# Refining a Minibinder Against an Alistipes shahii Pectinesterase Family Protein

The target, a pectinesterase family protein from Alistipes shahii (possibly one domain of it), had this sequence: MSVQADDVCLDCLTVENDAARVGQAVALETRGDRIHLYHCALIGDQDTFFARGYVSRVHVENCYIEGTTDFIFGPSIVLFECSTIHCKADSFITAASTTERNEYGFVFSCCRVTAAEGVTRVYLGRPWKSTARTVWLECEFPAAIRPEGWRDWRLSGSYAILS

The starting design was an 87-residue minibinder: MPKLIIPANEPYKIKLEIDGEKFELIAYPRDKKSKEEKPRVVLVENGKEIDLEKLSDEEKRELLRKIRKAIVRNVLKSFGEFLKKRR

Backbone model:
Amino acid sequence: MSVQADDVCLDCLTVENDAARVGQAVALETRGDRIHLYHCALIGDQDTFFARGYVSRVHVENCYIEGTTDFIFGPSIVLFECSTIHCKADSFITAASTTERNEYGFVFSCCRVTAAEGVTRVYLGRPWKSTARTVWLECEFPAAIRPEGWRDWRLSGSYAILS
Amino acid sequence: MPKLIIPANEPYKIKLEIDGEKFELIAYPRDKKSKEEKPRVVLVENGKEIDLEKLSDEEKRELLRKIRKAIVRNVLKSFGEFLKKRR
Repeated sequence: MSVQADDVCLDCLTVENDAARVGQAVALETRGDRIHLYHCALIGDQDTFFARGYVSRVHVENCYIEGTTDFIFGPSIVLFECSTIHCKADSFITAASTTERNEYGFVFSCCRVTAAEGVTRVYLGRPWKSTARTVWLECEFPAAIRPEGWRDWRLSGSYAILS
Repeated sequence: MPKLIIPANEPYKIKLEIDGEKFELIAYPRDKKSKEEKPRVVLVENGKEIDLEKLSDEEKRELLRKIRKAIVRNVLKSFGEFLKKRR
């Protein structure tokens, strides 16, 4: 599913990608500005949610998002509130590529991260670009989340933790 | 588990207003030699770092909640008119 228009609200929808048998499977991509997801479910594996818009602000509220690798990614400003982020494999949740001009990237507020049975080694992210900005605020984390929080990809990214 | 995680490749500064007072939250990048070490996030008022070690656990928890609300408010500012129509 691709949302290219501005001023869009998706309400009580389940979006699942049943496409590519060869790995990458975007369930939802957003390109427009001022997009609200409310009580939605995003179901995928690798690359579930692509926040693709360079001039784009997305509010994800009371949603469920699941995936395996880099399943929340892109350059957009995205606020996640009161949402469940479900990890289906030992991998990375986010791959932010925040543009330098954006004051924020991904902001997770009061979200709950969960992990499937047998999942024990998850990182909150690996920055896709050195300008990536990812912030986790008062979120619940399962034991599967590594204490170091994140890992650098080939390009340098930085993470900080306030406890 | 950490309650507040702010990745930074260079110092990342977030301007906040809490109870009418202005602060700056600064996330410093992790030391390259200490990738497994937790990076530093500090709260600054008028150029002075707030000494979190003098706060009780409850005061610290309350402050973190106020920081979260301030950041969320900042992000929602640009969404303000759109979100009001939805609420």

The site ran across the target's strands and neighbouring loops. The binder's first strand paired with the target backbone at Trp136 and Glu138, its first helix crossed Leu137, Tyr104, Leu79 and His59, and its second helix reached Arg34 and His36. All structures and outcomes here were computed predictions, and none was measured in a laboratory.

Each variant was built from, and compared with, the working design, meaning the best found so far.

## Variant 1: Positions 12, 40 and 82

Due to leucine in place of Tyr12, lysine in place of Arg40 and tryptophan in place of Phe82, the predicted interaction was undermined. In the binder's second strand, Leu12 still touched the target's Arg133 but lacked the hydroxyl that had hydrogen-bonded to the backbone of Glu103. That loss may have outweighed the new hydrogen bond from Trp82, in the second helix, to the target's Asp7. Position 40 made no lasting contact either way.

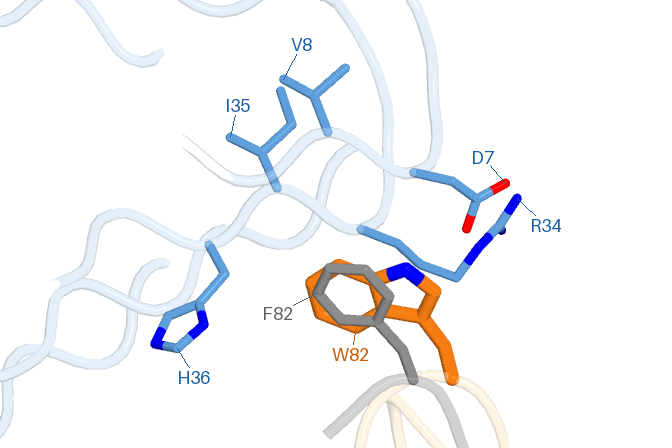
Tryptophan in place of Phe82 near the target's Asp7, Arg34 and His36, with the old side chain gray, the new one orange and target residues blue. Throughout, dashed lines are the polar contacts of just the one model drawn; a bond that most other predictions lack is treated as absent in the text.

## Variant 2: Positions 12 and 79

With isoleucine in place of Tyr12 and methionine in place of Phe79, predicted affinity came out far behind the working design. Ile12 lost the bond to the target's Glu103 and only grazed Arg133. In the first helix, Met79 gave up the target's His59, against which the aromatic ring had rested, and reached Leu79 instead. The binder shifted, and either swap could have been responsible.

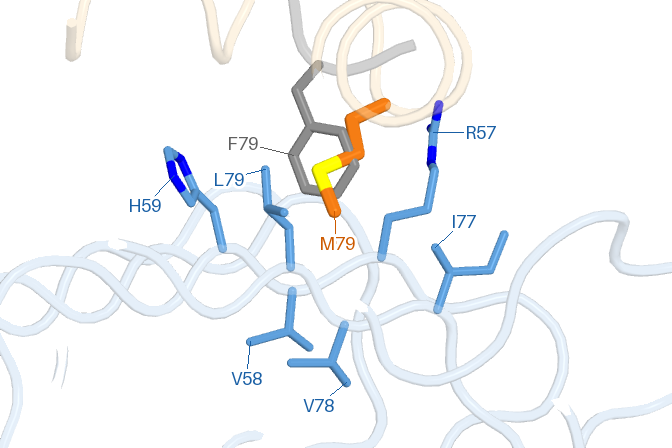
Methionine in place of Phe79, with the target's Arg57, Val58, His59 and Leu79.

## Variant 3: Positions 76 and 78

Isoleucine in place of Leu76 and glutamate in place of Ser78 may have rendered the binder less potent, according to the prediction. Both lay in the first helix. Ile76, branched closer to its backbone, lost leucine's contacts with the target's His59 and Leu79. Glu78 forfeited serine's side-chain hydrogen bond to the target's Arg57 and brought a negative charge near Glu103. Lost packing and repulsion could both have contributed as the binder moved.

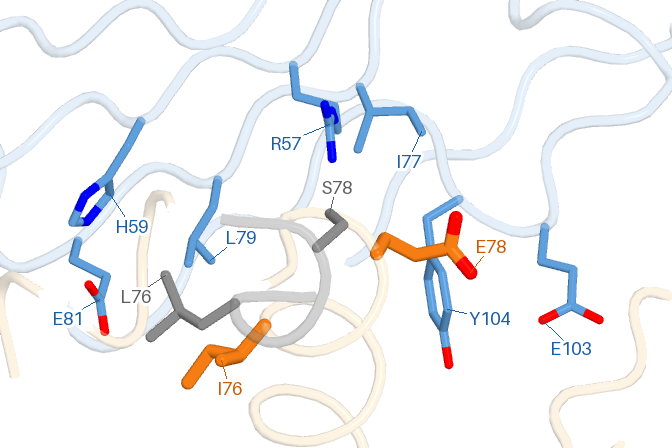
Glutamate in place of Ser78 and isoleucine in place of Leu76, with the target's Arg57, His59, Leu79 and Glu103.

## Variant 4: Positions 12 and 68

The predicted outcome of glutamate in place of Tyr12 and lysine in place of Arg68 was a large loss of engagement. Glu12 formed a salt bridge with the target's Arg133 but no longer bonded to Glu103. Lys68, in the first helix, kept the salt bridge to the target's Glu138 while losing Ser109. Pairing the charges was apparently no substitute for the original contacts.

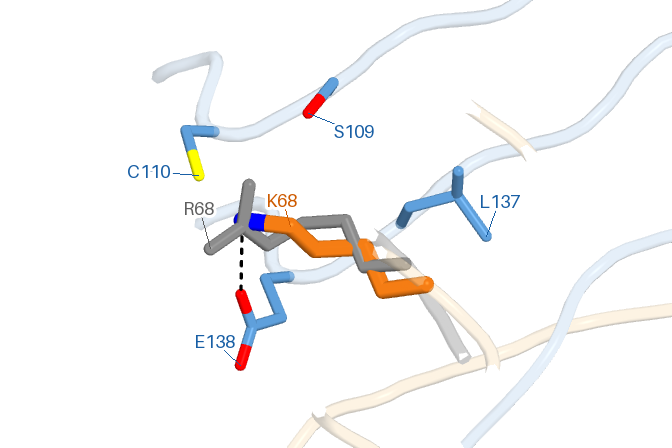
Lysine in place of Arg68, with the target's Ser109, Cys110, Leu137 and Glu138.

## Variant 5: Positions 27 and 86

Arginine in place of Ala27 and alanine in place of Arg86 seemed to diminish predicted affinity. Position 27, in the third strand, had no stable target contact before or after. Ala86, in the second helix, touched the target's Cys9 and His36 but lost the salt bridge to Asp11, and the binder shifted. Shortening this side chain was the more visible cause, though it was not tested alone.

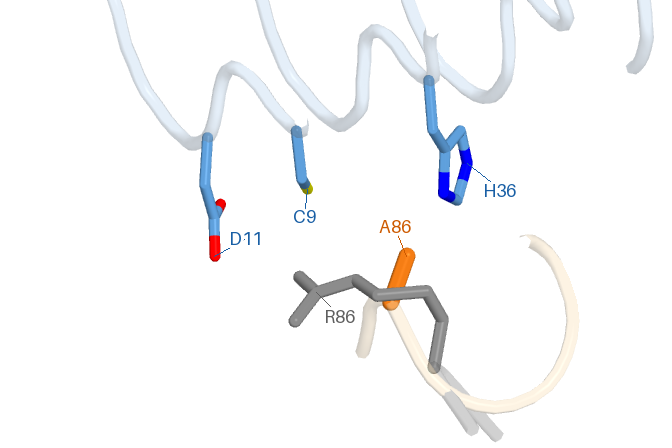
Alanine in place of Arg86, with the target's Cys9, Asp11 and His36.

## Variant 6: Positions 8, 40 and 64

With glutamate in place of Ala8, alanine in place of Arg40 and phenylalanine in place of Leu64, the predicted interaction was essentially undisturbed. Loop residue Glu8 gained contact with the target's Ser156 but approached the like-charged Asp152. Phe64, in the first helix, kept the target's Leu162 and added Ser163, while position 40 stayed clear. Small gains and costs may have cancelled.

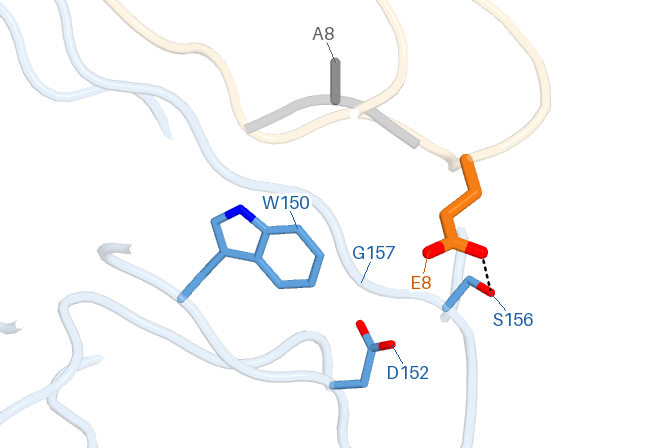
Glutamate in place of Ala8 near the target's Asp152 and Ser156, with the old binder laid onto the new pose.

## Variant 7: Positions 6 and 30

With leucine in place of Ile6 and alanine in place of Arg30, predicted affinity came out about even. Leu6, in the first strand, lost the target's Val135, and loop residue Ala30 lost Trp150 and a hydrogen bond to the Glu148 backbone. Those contacts appeared dispensable, although the binder settled differently and its Arg86 picked up the target's Tyr38.

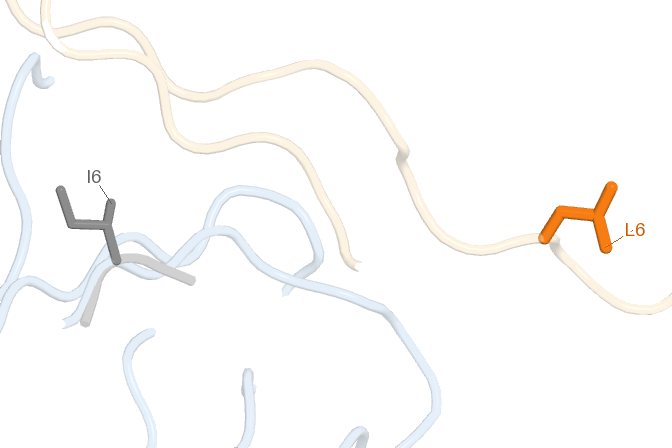
Leucine in place of Ile6, with the old binder laid onto the new pose and no target residue near enough to draw.

## Variant 8: Position 82

Leucine in place of Phe82 may have left the binder about equally potent, as modelled. The smaller side chain lost the ring's contacts with the target's Asp7, Arg34 and His36. Because this swap stood alone, it suggested that those contacts contributed little in this design.

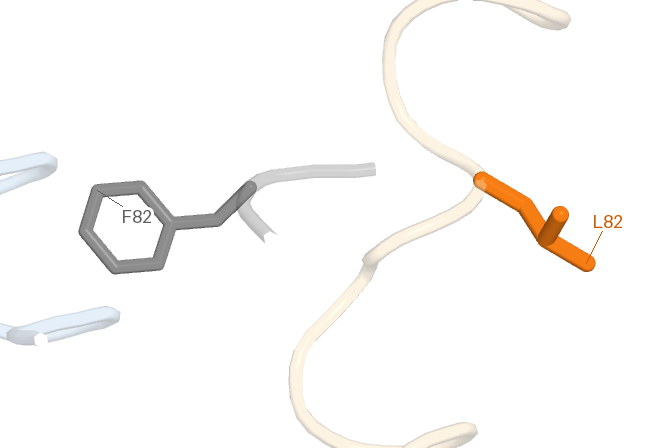
Leucine in place of Phe82, with the old binder laid onto the new pose and no target residue within drawing range.

## Variant 9: Positions 3, 9 and 75

The predicted outcome of glutamine in place of Lys3, leucine in place of Asn9 and isoleucine in place of Val75 was an improvement. Gln3 preserved the first strand's backbone bond to the target's Glu138. Loop residue Leu9 added the target's Pro127 to its contact with Ser130. In the first helix, Ile75 kept the target's Leu79 and Tyr104, and with its extra carbon also reached Val107. The binder's Ile71 gained Tyr104 and Val107 too. Fuller hydrophobic packing plausibly explained the gain, and all three swaps entered the working design.

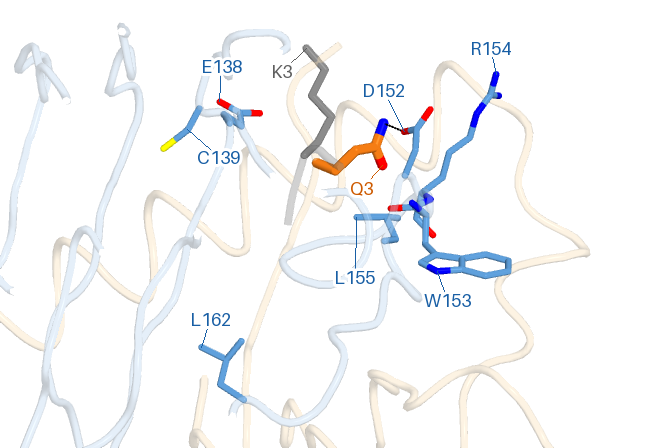
Glutamine in place of Lys3, with the target's Glu138, Cys139 and Leu162.

## Variant 10: Positions 9 and 72

Threonine in place of Leu9 and tyrosine in place of Val72 seemed to leave predicted affinity intact. Thr9 lost the target's Pro127 and Ser130. Tyr72, in the first helix, kept the target's Leu79, reached Glu81 and hydrogen-bonded to Ser109. The binder shifted and lost backbone bonds to the target's Trp136 and Glu138, perhaps offsetting the new contacts.

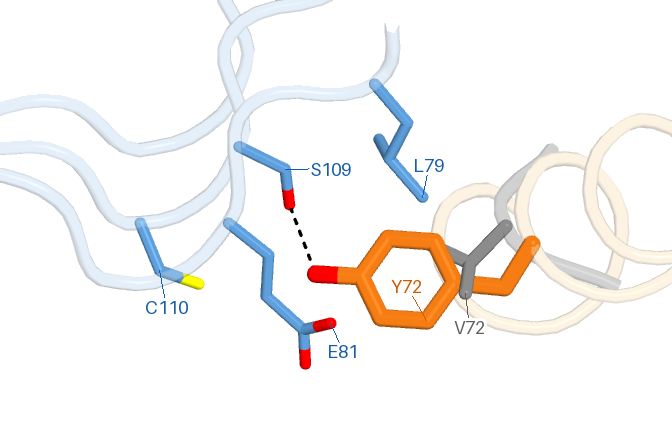
Tyrosine in place of Val72, with the target's Leu79, Glu81 and Ser109.

## Variant 11: Positions 41 and 65

With alanine in place of Val41 and lysine in place of Arg65, the predicted interaction was largely undisturbed. Position 41, in the fourth strand, went from no lasting contact to brushing the target's Ala160 and Leu162. Lys65, in the first helix, leaned more fully against the target's Glu138 than arginine had, without forming a salt bridge. Both changes were probably too peripheral to matter.

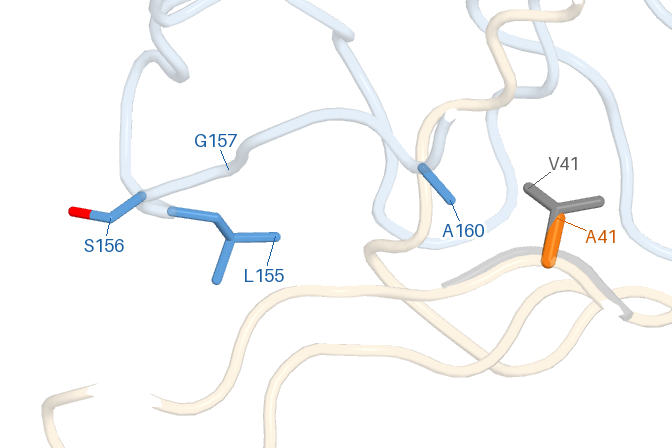
Alanine in place of Val41, with the target's Leu155, Ser156, Gly157 and Ala160.

## Variant 12: Positions 12, 37 and 72

With leucine in place of Tyr12, arginine in place of Glu37 and proline in place of Val72, predicted affinity came out far behind. Leu12 gained the target's Ser158 and Ala160 but again lacked the Glu103 bond, while loop position 37 stayed away from the target. Pro72 touched the target's Leu79 and Leu137, but proline cannot donate a backbone hydrogen bond and may have strained the helix. The binder moved, and its first strand unpaired from the target's Trp136 and Glu138.

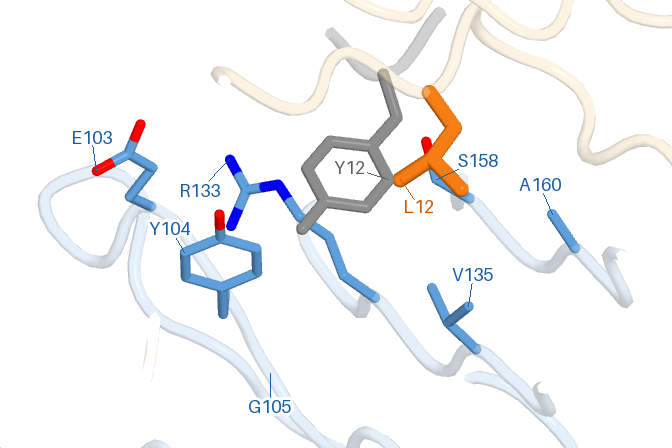
Leucine in place of Tyr12, with the target's Glu103, Arg133, Ser158 and Ala160.

## Variant 13: Positions 7 and 41

Glutamine in place of Pro7 and isoleucine in place of Val41 may have rendered the binder more potent in the prediction. Pro7 had only rested against the target's Thr134, Trp136 and Tyr159. Glutamine, which has the backbone NH that proline lacks, extended the strand pairing to Thr134. It also hydrogen-bonded to the Thr134 and Trp136 side chains and the Gly149 backbone. Ile41 newly reached the target's Ala160. The added bonds offered the likelier explanation, though neither swap was isolated, and both joined the working design.

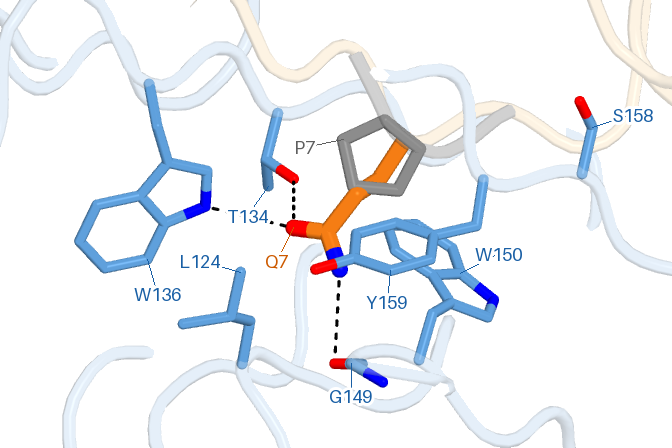
Glutamine in place of Pro7, with the target's Thr134, Trp136, Gly149 and Tyr159.

## Variant 14: Positions 9, 32 and 64

The predicted outcome of glycine in place of Leu9, serine in place of Lys32 and alanine in place of Leu64 was no real change. Gly9 gave up packing with the target's Pro127 and Leu155, loop residue Ser32 only skimmed Ser156, and Ala64 nearly lost Leu162. This tolerance hinted that Leu9 had not been the main source of the gain in variant 9.

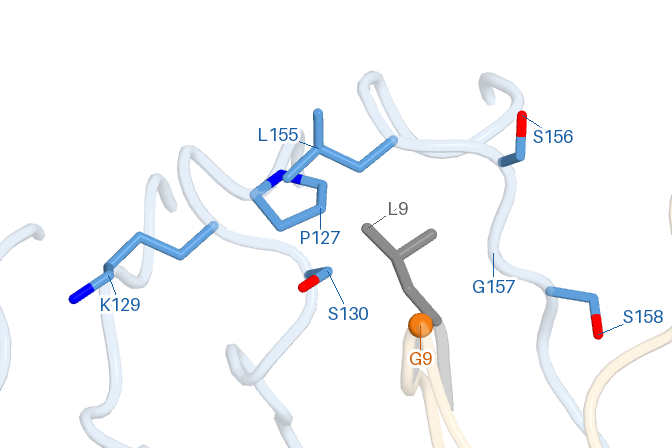
Glycine in place of Leu9, with the target's Pro127, Ser130 and Leu155.

## Variant 15: Position 2

Alanine in place of Pro2 seemed to leave predicted affinity intact. This residue, near the start of the chain, traded a faint contact with the target's Cys139 for equally faint ones with Glu138, Leu162 and Ser163, suggesting a minor role.

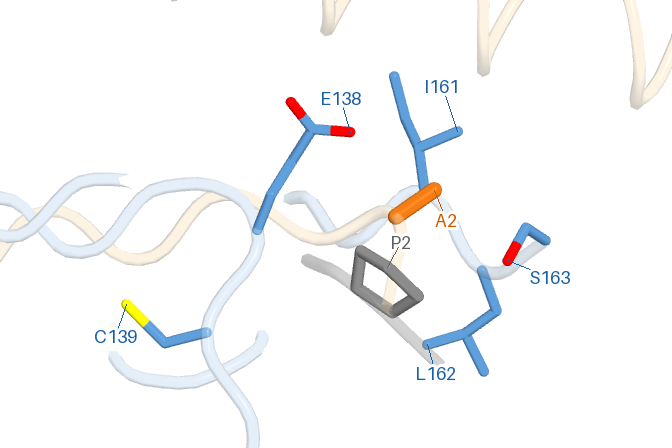
Alanine in place of Pro2, with the target's Glu138, Cys139, Leu162 and Ser163.

## Variant 16: Position 86

Due to tyrosine in place of Arg86, the predicted interaction was reinforced. In the working design, arginine had touched the target's Cys9 and hydrogen-bonded to His36. Tyrosine lay against both His36 and His59 and hydrogen-bonded to the latter, so a ring with a polar tip appeared to suit this histidine pair. The binder's neighbouring Arg87 also gained salt bridges to the target's Glu61 and Glu81. This swap earned the credit alone and was carried forward.

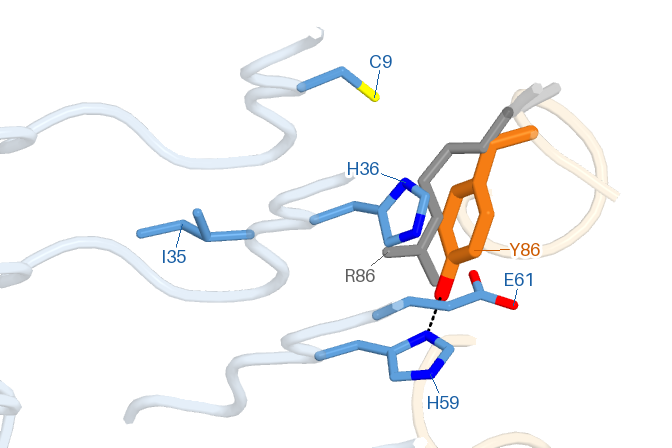
Tyrosine in place of Arg86, with the target's Cys9, His36, His59 and Glu61.

## Variant 17: Positions 30, 39 and 53

With threonine in place of Arg30, aspartate in place of Pro39 and asparagine in place of Glu53, predicted affinity came out about even. All three lay in binder loops. Position 30 still only grazed the target's Gly157, Asp39 kept Tyr159 but lost Ala160, and Asn53 lost Leu162. These outlying contacts seemed to count for little.

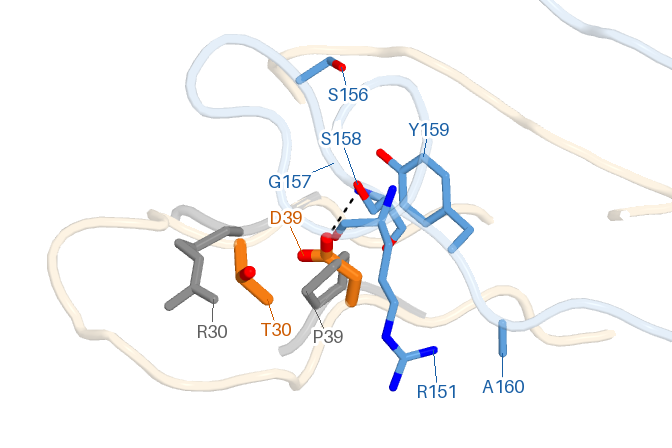
Aspartate in place of Pro39 and threonine in place of Arg30, with the target's Gly157, Tyr159 and Ala160.

## The final design

The best design overall was variant 16, which carried Gln3, Gln7, Leu9, Ile41, Ile75 and Tyr86. It was predicted to bind far better than the starting design, and its interface was modelled with confidence.

Its sequence was: MPQLIIQALEPYKIKLEIDGEKFELIAYPRDKKSKEEKPRIVLVENGKEIDLEKLSDEEKRELLRKIRKAIVRNILKSFGEFLKKYR

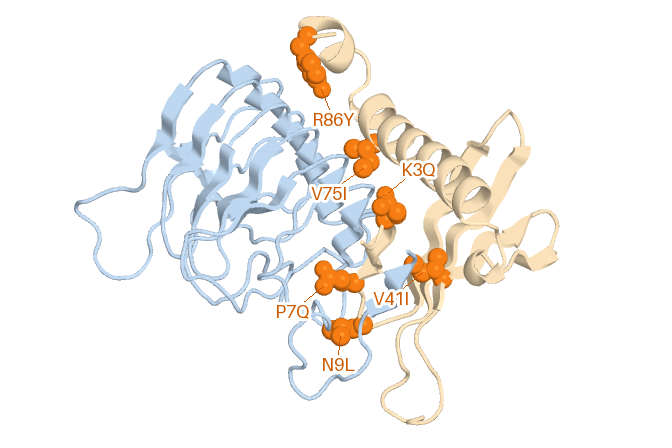
The whole final complex, with the target pale blue, the binder pale orange and side chains that differ from the start as orange spheres.

## What the target asked of a binder

The predictions favored a first strand paired with the target's Thr134, Trp136 and Glu138, with glutamine at binder position 7 supplying backbone and side-chain hydrogen bonds. They also favored tyrosine at position 12, bonded to the target's Glu103 backbone. Every variant that replaced it fared worse, although each carried other swaps.

Along the first helix, the favored arrangement set hydrophobic Ile71, Ile75, Leu76 and Phe79 against the target's Leu137, Tyr104, Val107, Leu79 and His59, with Arg68 pairing with the target's Glu138. In the second helix, the clearest single preference was tyrosine at position 86 beside the target's His36 and His59, followed by Arg87 near the target's Glu61 and Glu81. Binder positions 2, 9, 30, 64 and 82 tolerated smaller side chains.

On the evidence of combined swaps, the predictions argued against removing the rings at positions 12 and 79, putting proline at 72, cutting 86 back to alanine, and pairing isoleucine at 76 with a negative charge at 78, close to the target's Glu103.